Designing a minibinder against an aminoglycoside nucleotidyltransferase

The most distinctive feature of this site is a tryptophan on a surface loop, with a phenylalanine right beside it. Around this aromatic pair lie several acidic residues, a histidine and a stretch of exposed backbone. The target is an aminoglycoside nucleotidyltransferase from Actinomycetes, an enzyme family that inactivates aminoglycoside antibiotics. The binder is a 71-residue minibinder. Both the structures and the binding changes described here come from a structure prediction model's judgement of each variant, not from experiments, so whether any design really binds is unknown.

Target sequence: MHTHMSELEVMTILDRLEGAGVTPWIDGGWGVDALLGRQTRAHGDLDIVIEQHQETAARVVLAQEGFAEVPMWFSTAVHTVWHHDDGRALDLHVVVLDEEGGGVYGDEGVYPAEGFEGRGTIGGRKVRCISAPVQIEFHRGYEERPQDRHDVLLLCQAFDLDIPNEYRN
Starting design: MSDALRRIREAAERQGGRYAVKFKRGFPEVTVLLKLKDEIDDPSKPPIVLKVDEDDEDSVQAVIAEIEALQ

Folding the sequences together gives this model.
Amino acid sequence: MHTHMSELEVMTILDRLEGAGVTPWIDGGWGVDALLGRQTRAHGDLDIVIEQHQETAARVVLAQEGFAEVPMWFSTAVHTVWHHDDGRALDLHVVVLDEEGGGVYGDEGVYPAEGFEGRGTIGGRKVRCISAPVQIEFHRGYEERPQDRHDVLLLCQAFDLDIPNEYRN
Amino acid sequence: MSDALRRIREAAERQGGRYAVKFKRGFPEVTVLLKLKDEIDDPSKPPIVLKVDEDDEDSVQAVIAEIEALQ
């Protein structure tokens, strides 16, 4: 069983999504590496954020690429988990952009508008991604896994941002 | 994990280790999801949903109190 999303697999799914008129922001660990311009570690899944009006097309692409939605106890209408039989995994996050550019995320909150300004590269390909300051702020609410700590420290170093107190030892 | 969220997780763990806990990103509040581990696969049993402003100690204490009342 294949247990990670490779750079090539990420680029392939992004090509399919864009071919269907879906332009995602890369979030999560692949979003961090996109901001840094290089793959810094293996990633078990791909996180993407899309606008609600593109959701139907995105779901069609995922199904065509062999992914199936897997209900998780934490799944909601705006956060769904998708697995491929070969072990590939993807989290789909859905937002509605408001007039200030914030991403309304169902009843779960709002992505700040500056989060959607992130740009990076994966395999030399330009991608949209969740911005470094917002990535760091979102990690403050996460369990502090070793990969989360490494991601936050690398972003803070690369973007000359303050390290959150909980990550300073 | 911020100190506030660590304290919330610890409160949930003190309920006999019976609860799965998930924090979900959001602004201004973090969403705290709790569900009995024995009910994880039962979709007729929705998770408990709490909201916390981790920068507001009264908010944090209110969430901890609700978790402690779950027994």
């Amino acid at each position: 069983m294949h247990t990670h999303m490779s750079e090539l697999e990420v680029m392939t799914i992004l090509d399919r999504l864009e071919g269907a008129g879906v332009t995602p922001w890369i979030d999560g660990g692949w979003g961090v590496d996109a901001l840094l311009g290089r793959q810094t570690r293996a990633h078990g899944d791909l996180d993407i954020v899309i606008e609600q009006h593109q959701e139907t097309a995105a779901r069609v692409v995922l199904a065509q690429e062999g992914f199936a939605e897997v209900p998780m106890w934490f799944s909601t209408a705006v956060h769904t988990v998708w697995h491929h039989d070969d072990g590939r995994a993807l989290d789909l996050h859905v937002v509605v952009l408001d007039e200030e550019g914030g991403g309304v995320y169902g009843d779960e909150g709002v992505y700040p508008a500056e989060g959607f300004e992130g740009r990076g590269t994966i395999g030399g390909r330009k991608v949209r991604c969740i911005s470094a300051p917002v990535q760091i702020e979102f990690h403050r609410g996460y369990e502090e896994r070793p990969q989360d700590r490494h991601d936050v420290l690398l972003l803070c170093q690369a973007f000359d941002l303050d390290i959150p107190n909980e990550y300073r030892n | 994990m911020s100190d506030a969220l660590r304290r919330i997780r610890e409160a949930a763990e003190r309920q006999g280790g019976r609860y799965a806990v998930k924090f979900k990103r959001g602004f201004p509040e973090v969403t705290v999801l709790l569900k009995l581990k024995d009910e994880i696969d039962d979709p007729s049993k929705p998770p408990i949903v709490l909201k916390v402003d981790e920068d507001d100690e009264d908010s944090v204490q209110a969430v901890i109190a609700e978790i402690e009342a779950l027994q």

In the starting model, the target's Trp73 is surrounded by the binder's Ala20, Lys22, Leu33, Lys35, Ile40 and Pro47. Lys24 reaches the target's His79 and Glu108, while the binder's first residues run along the target's Arg140 to Glu143. Each candidate below was built on the best design up to that point, called the current lead.

The first candidate combined p.Met1Asp in the N-terminal loop, p.Lys24His in the first strand and p.Lys51His in the third. Predicted binding was reduced, and the starting design stayed the lead. Met1 had lain against the target's Tyr142 and Glu143, Lys24 had paired with Glu108, and Lys51 had hydrogen-bonded to the backbone of Asp107. The model could not place the variant with confidence, so its new contacts can't be read, nor can the loss be pinned on one mutation.

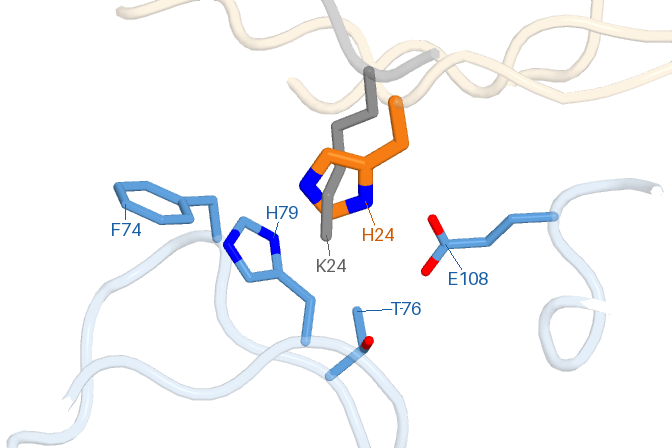
Close-up of p.Lys24His, with the old side chain in gray, the new one in orange and the target's Phe74, Thr76, His79 and Glu108 in blue. The close-ups each come from a single predicted structure, whose polar contacts are dashed; only those that persist from model to model count as bonds in the text.

Next came p.Arg9Thr, in the binder's first helix. Predicted binding was unchanged, and the lead stayed put. Arg9 had formed a salt bridge with the target's Glu143, whereas the shorter, uncharged threonine made no lasting contact. That salt bridge probably contributed little.

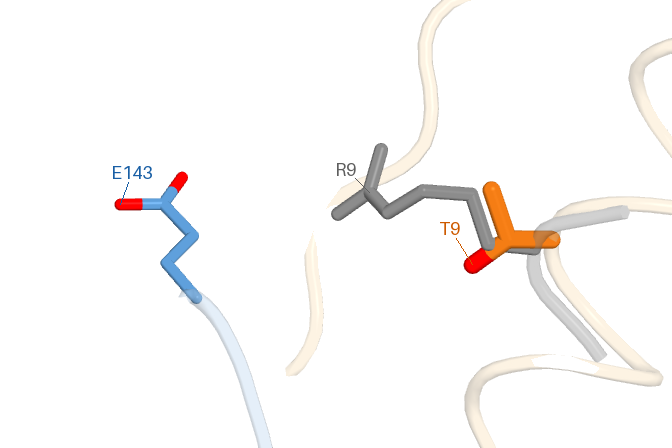
Close-up of p.Arg9Thr beside the target's Glu143.

The third candidate carried p.Arg25Glu, in the loop after the first strand. It too was predicted to bind about as well as the lead, which was kept. Arg25 had paired with the target's Asp27 and hydrogen-bonded to Tyr142. Glutamate put a like charge near Asp27, but it still touched Phe138 and Tyr142 and hydrogen-bonded to Tyr111 and Tyr142. Those polar contacts may have made up for the lost charge pairing.

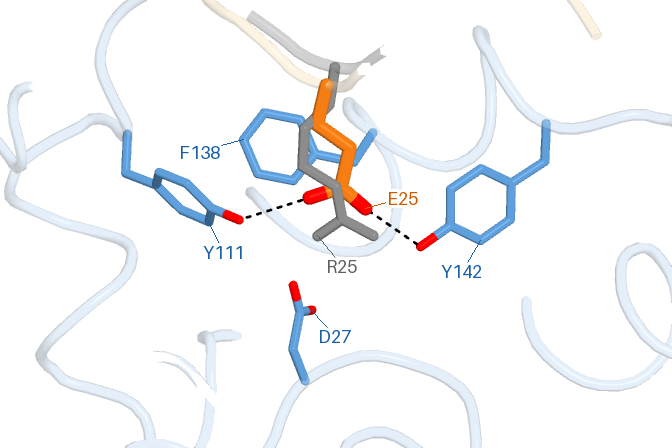
Close-up of p.Arg25Glu with the target's Asp27, Tyr111, Phe138 and Tyr142.

One position along the same loop, p.Gly26Tyr was tried. Predicted binding improved, and this candidate became the current lead. Glycine, with no side chain, had only grazed the target's Glu108 and Gly109. Tyrosine lay against Tyr105, Glu108, Gly109, Tyr111 and Phe138. A large aromatic ring probably suits this tyrosine- and phenylalanine-lined patch.

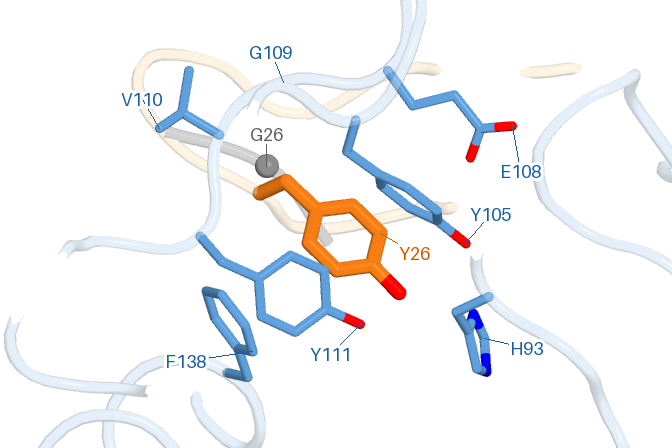
Close-up of p.Gly26Tyr with the target's His93, Tyr105, Glu108, Gly109, Val110, Tyr111 and Phe138.

With Tyr26 in place, p.Lys24Tyr was tested in the first strand. It is expected to be a weaker binder, so the lead was retained. Lys24 had hydrogen-bonded to His79 and to the backbone of Phe74, and formed a salt bridge with Glu108. The variant's pose was too uncertain to show what replaced them, but tyrosine has no positive charge to offer Glu108, a plausible part of the loss.

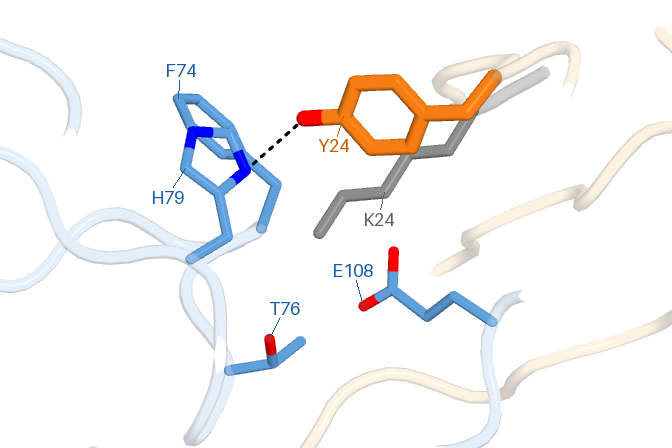
Close-up of p.Lys24Tyr with the target's Phe74, Thr76, His79 and Glu108.

At the N-terminus, the next mutation was p.Met1Lys. Predicted binding was unchanged, and the lead remained. Met1 had rested on the target's Tyr142, with its backbone hydrogen-bonded to Glu144. Lysine held no steady contact, which suggests that the interface does not lean heavily on this flexible end.

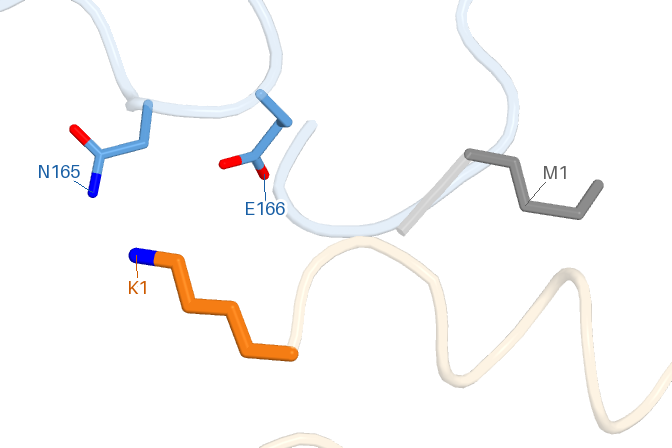
Close-up of p.Met1Lys, with the old binder laid onto the new pose, near the target's Asn165 and Glu166.

Its neighbor was changed by p.Ser2Thr. This candidate is expected to be a stronger binder, and it took over as the current lead. Serine had only brushed the target's Gly141. Threonine lay against Arg140, with a backbone-to-backbone hydrogen bond to the same residue, and the binder's Arg6 gained a salt bridge with Glu144. Threonine's extra methyl group may help by filling a little more space.

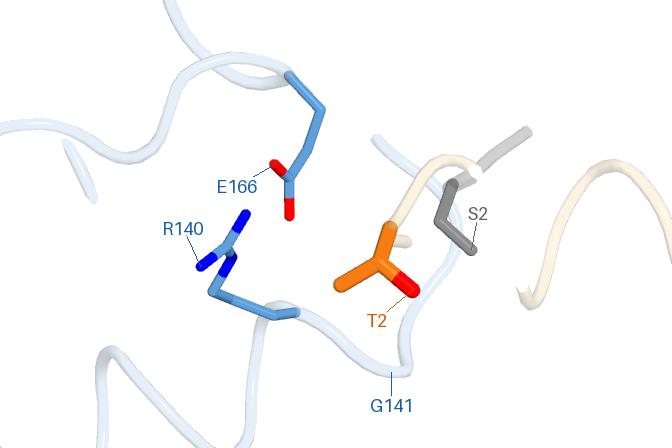
Close-up of p.Ser2Thr with the target's Arg140, Gly141 and Glu166.

A triple candidate followed: p.Thr2Ser, p.Asp3Glu and p.Tyr26Gly. Predicted binding was greatly reduced, and the lead held. Two of these mutations undid changes already in the lead. Serine merely skimmed Arg140 and Glu166, and glycine gave up most of the aromatic contacts of Tyr26. Residue 3, in the first helix, had no steady target contact either way. Losing the tyrosine's bulk probably hurt, though the three effects can't be separated here.

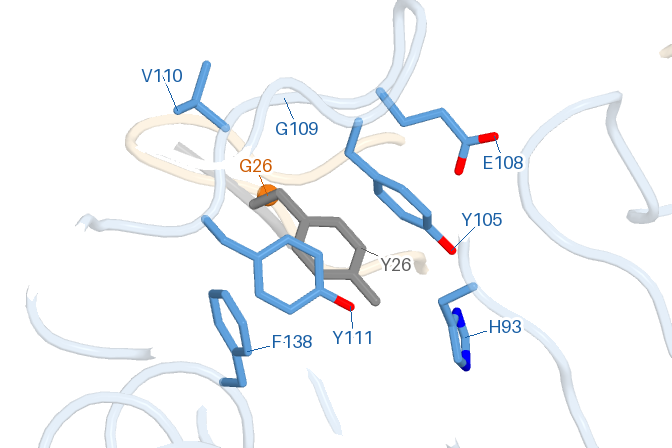
Close-up of p.Tyr26Gly with the target's His93, Tyr105, Glu108, Gly109, Val110, Tyr111 and Phe138.

Another triple brought together p.Met1Phe, p.Arg6Asp and p.Glu29Tyr. It was predicted to bind far more weakly, leaving the lead in place. Phe1 kept much of methionine's contact with the target's Gly141, Tyr142 and Glu143. Asp6, in the first helix, lost Arg6's salt bridge with Glu144, and Tyr29, in the loop between strands, made no steady contact. Swapping a positive for a negative charge near Glu144 is a likely contributor, but the candidate does not isolate it.

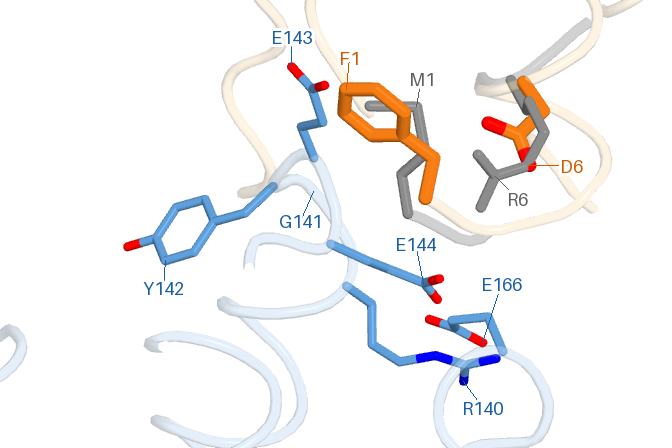
Close-up of p.Met1Phe and p.Arg6Asp with the target's Arg140, Gly141, Tyr142, Glu143, Glu144 and Glu166.

Then position 24 was revisited with p.Lys24Arg. Predicted binding was greatly reduced despite the conserved charge, and the lead stayed. Arginine kept the hydrogen bonds to His79 and the backbone of Phe74, as well as the salt bridge with Glu108. These contacts don't explain the size of the drop; arginine's larger head group may fit less well.

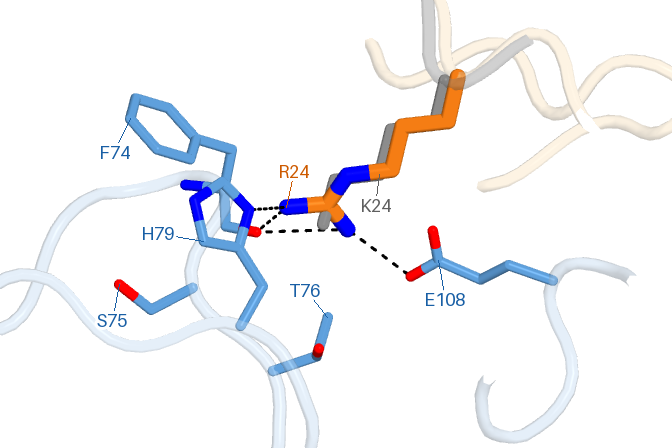
Close-up of p.Lys24Arg with the target's Phe74, Ser75, Thr76, His79 and Glu108.

The loop mutation p.Arg25Ile was made next. It is expected to be a much weaker binder, so it was not carried forward. In this lead, Arg25 formed a salt bridge with the target's Glu137 and hydrogen-bonded to its backbone, while also touching Arg140 and Gly141. Isoleucine kept only the contact with Gly141. A greasy side chain cannot replace those polar interactions, which probably accounts for much of the loss.

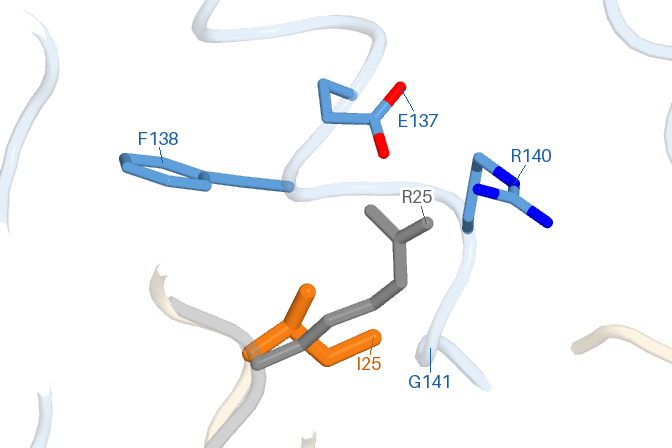
Close-up of p.Arg25Ile with the target's Glu137, Phe138, Arg140 and Gly141.

The following candidate joined p.Thr2Ser, p.Tyr26Gly and p.Phe27Tyr. Predicted binding fell sharply, and the lead was unchanged. Ser2 and Gly26 again made only slight contacts. Phe27 had lain against the target's Pro112 and Glu137, with its backbone bonded to that of Val110; Tyr27 kept only Pro112. The lost aromatic bulk at position 26 is again a reasonable suspect, but the share owed to p.Phe27Tyr is unknown.

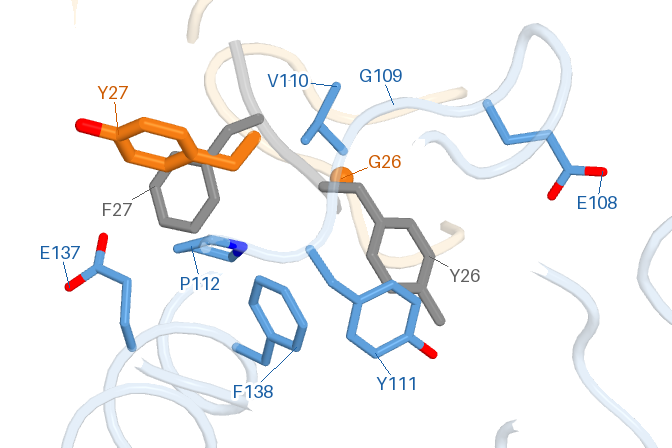
Close-up of p.Tyr26Gly and p.Phe27Tyr with the target's Glu108, Gly109, Val110, Tyr111, Pro112, Glu137 and Phe138.

Back in the first helix, p.Arg9Lys was tried. Predicted binding was unchanged, and the lead was kept. Lysine preserved the salt bridge with the target's Glu143, as its matching charge would allow. Elsewhere, the binder's Lys24 lost its hydrogen bond to His79, with no evident cost.

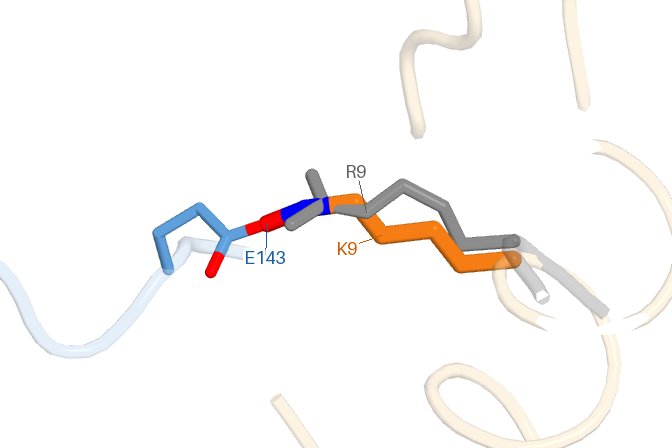
Close-up of p.Arg9Lys beside the target's Glu143.

Three changes arrived together in p.Arg9Phe, p.Lys22Leu and p.Leu33Met. Predicted binding improved, and this candidate became the current lead. Phe9 only grazed Glu143, giving up a salt bridge. Leu22 and Met33, on neighboring strands, stayed against the target's Trp73 and Phe74, as their predecessors had. Replacing a charged lysine with leucine may suit that aromatic surface better, although the gain can't be assigned to any one of the three.

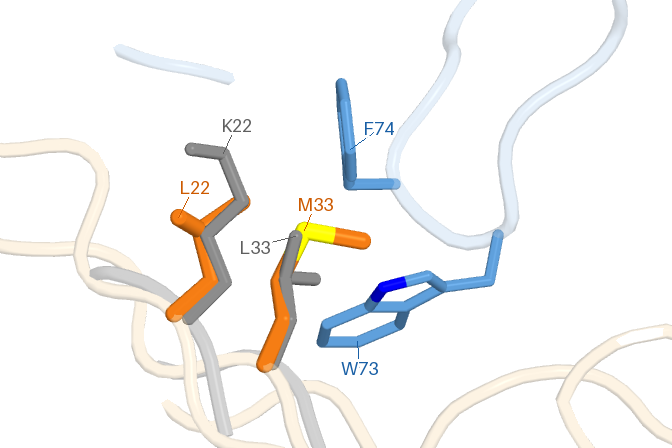
Close-up of p.Lys22Leu and p.Leu33Met with the target's Trp73 and Phe74.

On this new lead, p.Phe23Gln, p.Phe27Tyr and p.Met33Phe were combined. The candidate is expected to be a far weaker binder, and the lead stood. Gln23, in the first strand, gained a hydrogen bond to the backbone of the target's Gly141, and Tyr27 kept its predecessor's contacts. Phe33 still met Trp73 but traded Phe74 for Thr76. The contacts don't identify which mutation did the damage.

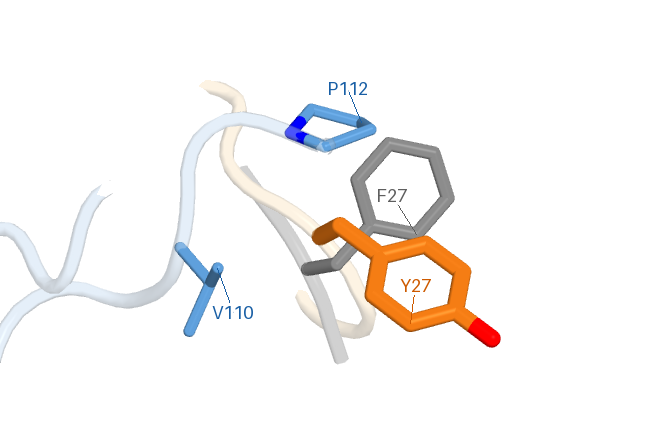
Close-up of p.Phe27Tyr with the target's Val110 and Pro112.

Another combination held p.Thr2Gln, p.Lys24His and p.Lys35Leu. Predicted binding was greatly reduced, so the lead persisted. Thr2 had met the target's Arg140, Lys24 had paired with Glu108, and Lys35, in the second strand, had lain against Trp73. No reliable placement emerged for the variant. Losing lysine's dependable charge at position 24 may have contributed, but the other two changes cloud the picture.

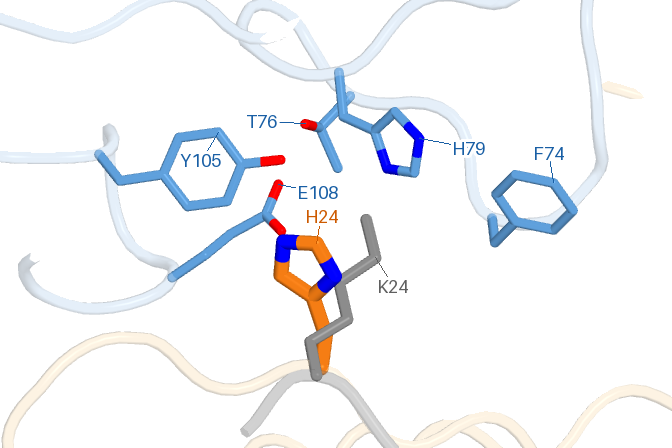
Close-up of p.Lys24His, with the variant laid onto the earlier design's pose, near the target's Phe74, Thr76, His79, Tyr105 and Glu108.

The last candidate was p.Val21Glu, in the first strand. It was predicted to bind far more weakly and was not adopted. Both valine and glutamate only just reached the target's Trp73, so direct contacts don't explain the drop. Putting a negative charge where a greasy side chain had been is one possible cause.

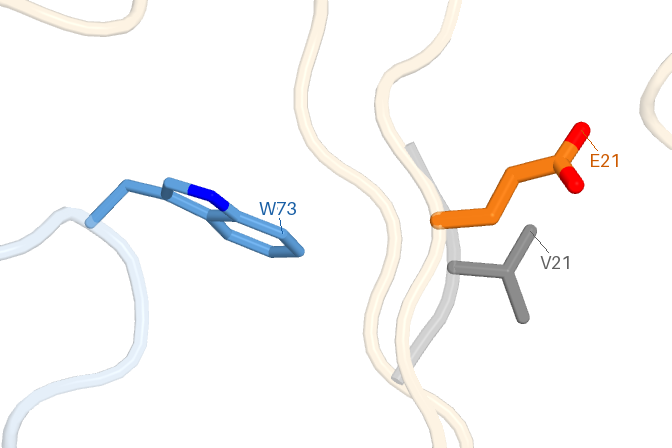
Close-up of p.Val21Glu beside the target's Trp73.

The best design overall is therefore the lead that gained p.Arg9Phe, p.Lys22Leu and p.Leu33Met, on top of p.Gly26Tyr and p.Ser2Thr. Its predicted binding is far better than that of the starting design.

Final design: MTDALRRIFEAAERQGGRYAVLFKRYFPEVTVMLKLKDEIDDPSKPPIVLKVDEDDEDSVQAVIAEIEALQ

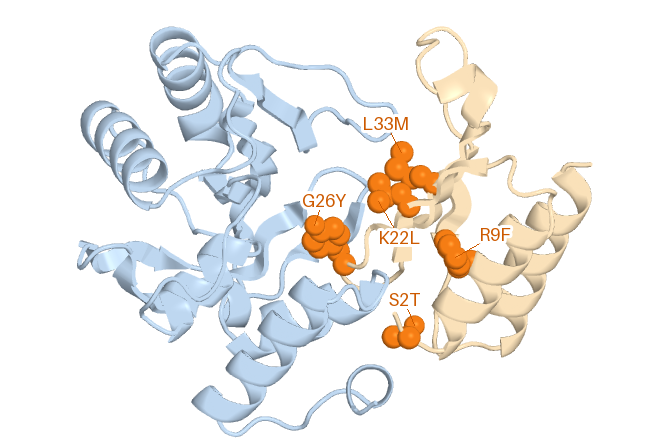
The whole final complex, with the target in pale blue, the binder in pale orange and the side chains that differ from the start as orange spheres.

What does this target want from a binder? Around Trp73 and Phe74, the predictions favor a hydrophobic surface, with leucine at position 22 and methionine at 33, though those changes were only tested together and alongside p.Arg9Phe. Val21 is best left uncharged. Lysine is favored at position 24, near His79 and Glu108: tyrosine and arginine each reduced predicted binding alone, and histidine appeared only in losing combinations. Positive charge there seems useful but not sufficient.

At position 26, a large aromatic side chain is favored against Tyr105, Tyr111 and Phe138; glycine left that patch largely uncovered. Position 25 favors a side chain capable of polar contacts. Isoleucine was costly, while glutamate was tolerated in the starting design but never tested in the later one. Threonine is favored over serine at position 2, beside Arg140. Arg6 is worth keeping opposite Glu144, with the caution that its replacement was tested only in company.

Position 9 looks forgiving, since neither losing nor keeping its charge changed predicted binding on its own. Position 1 tolerated lysine, while aspartate and phenylalanine there were never tested alone. The predictions advise most clearly against swapping Lys24, stripping the polar group from Arg25 or placing a negative charge at position 21.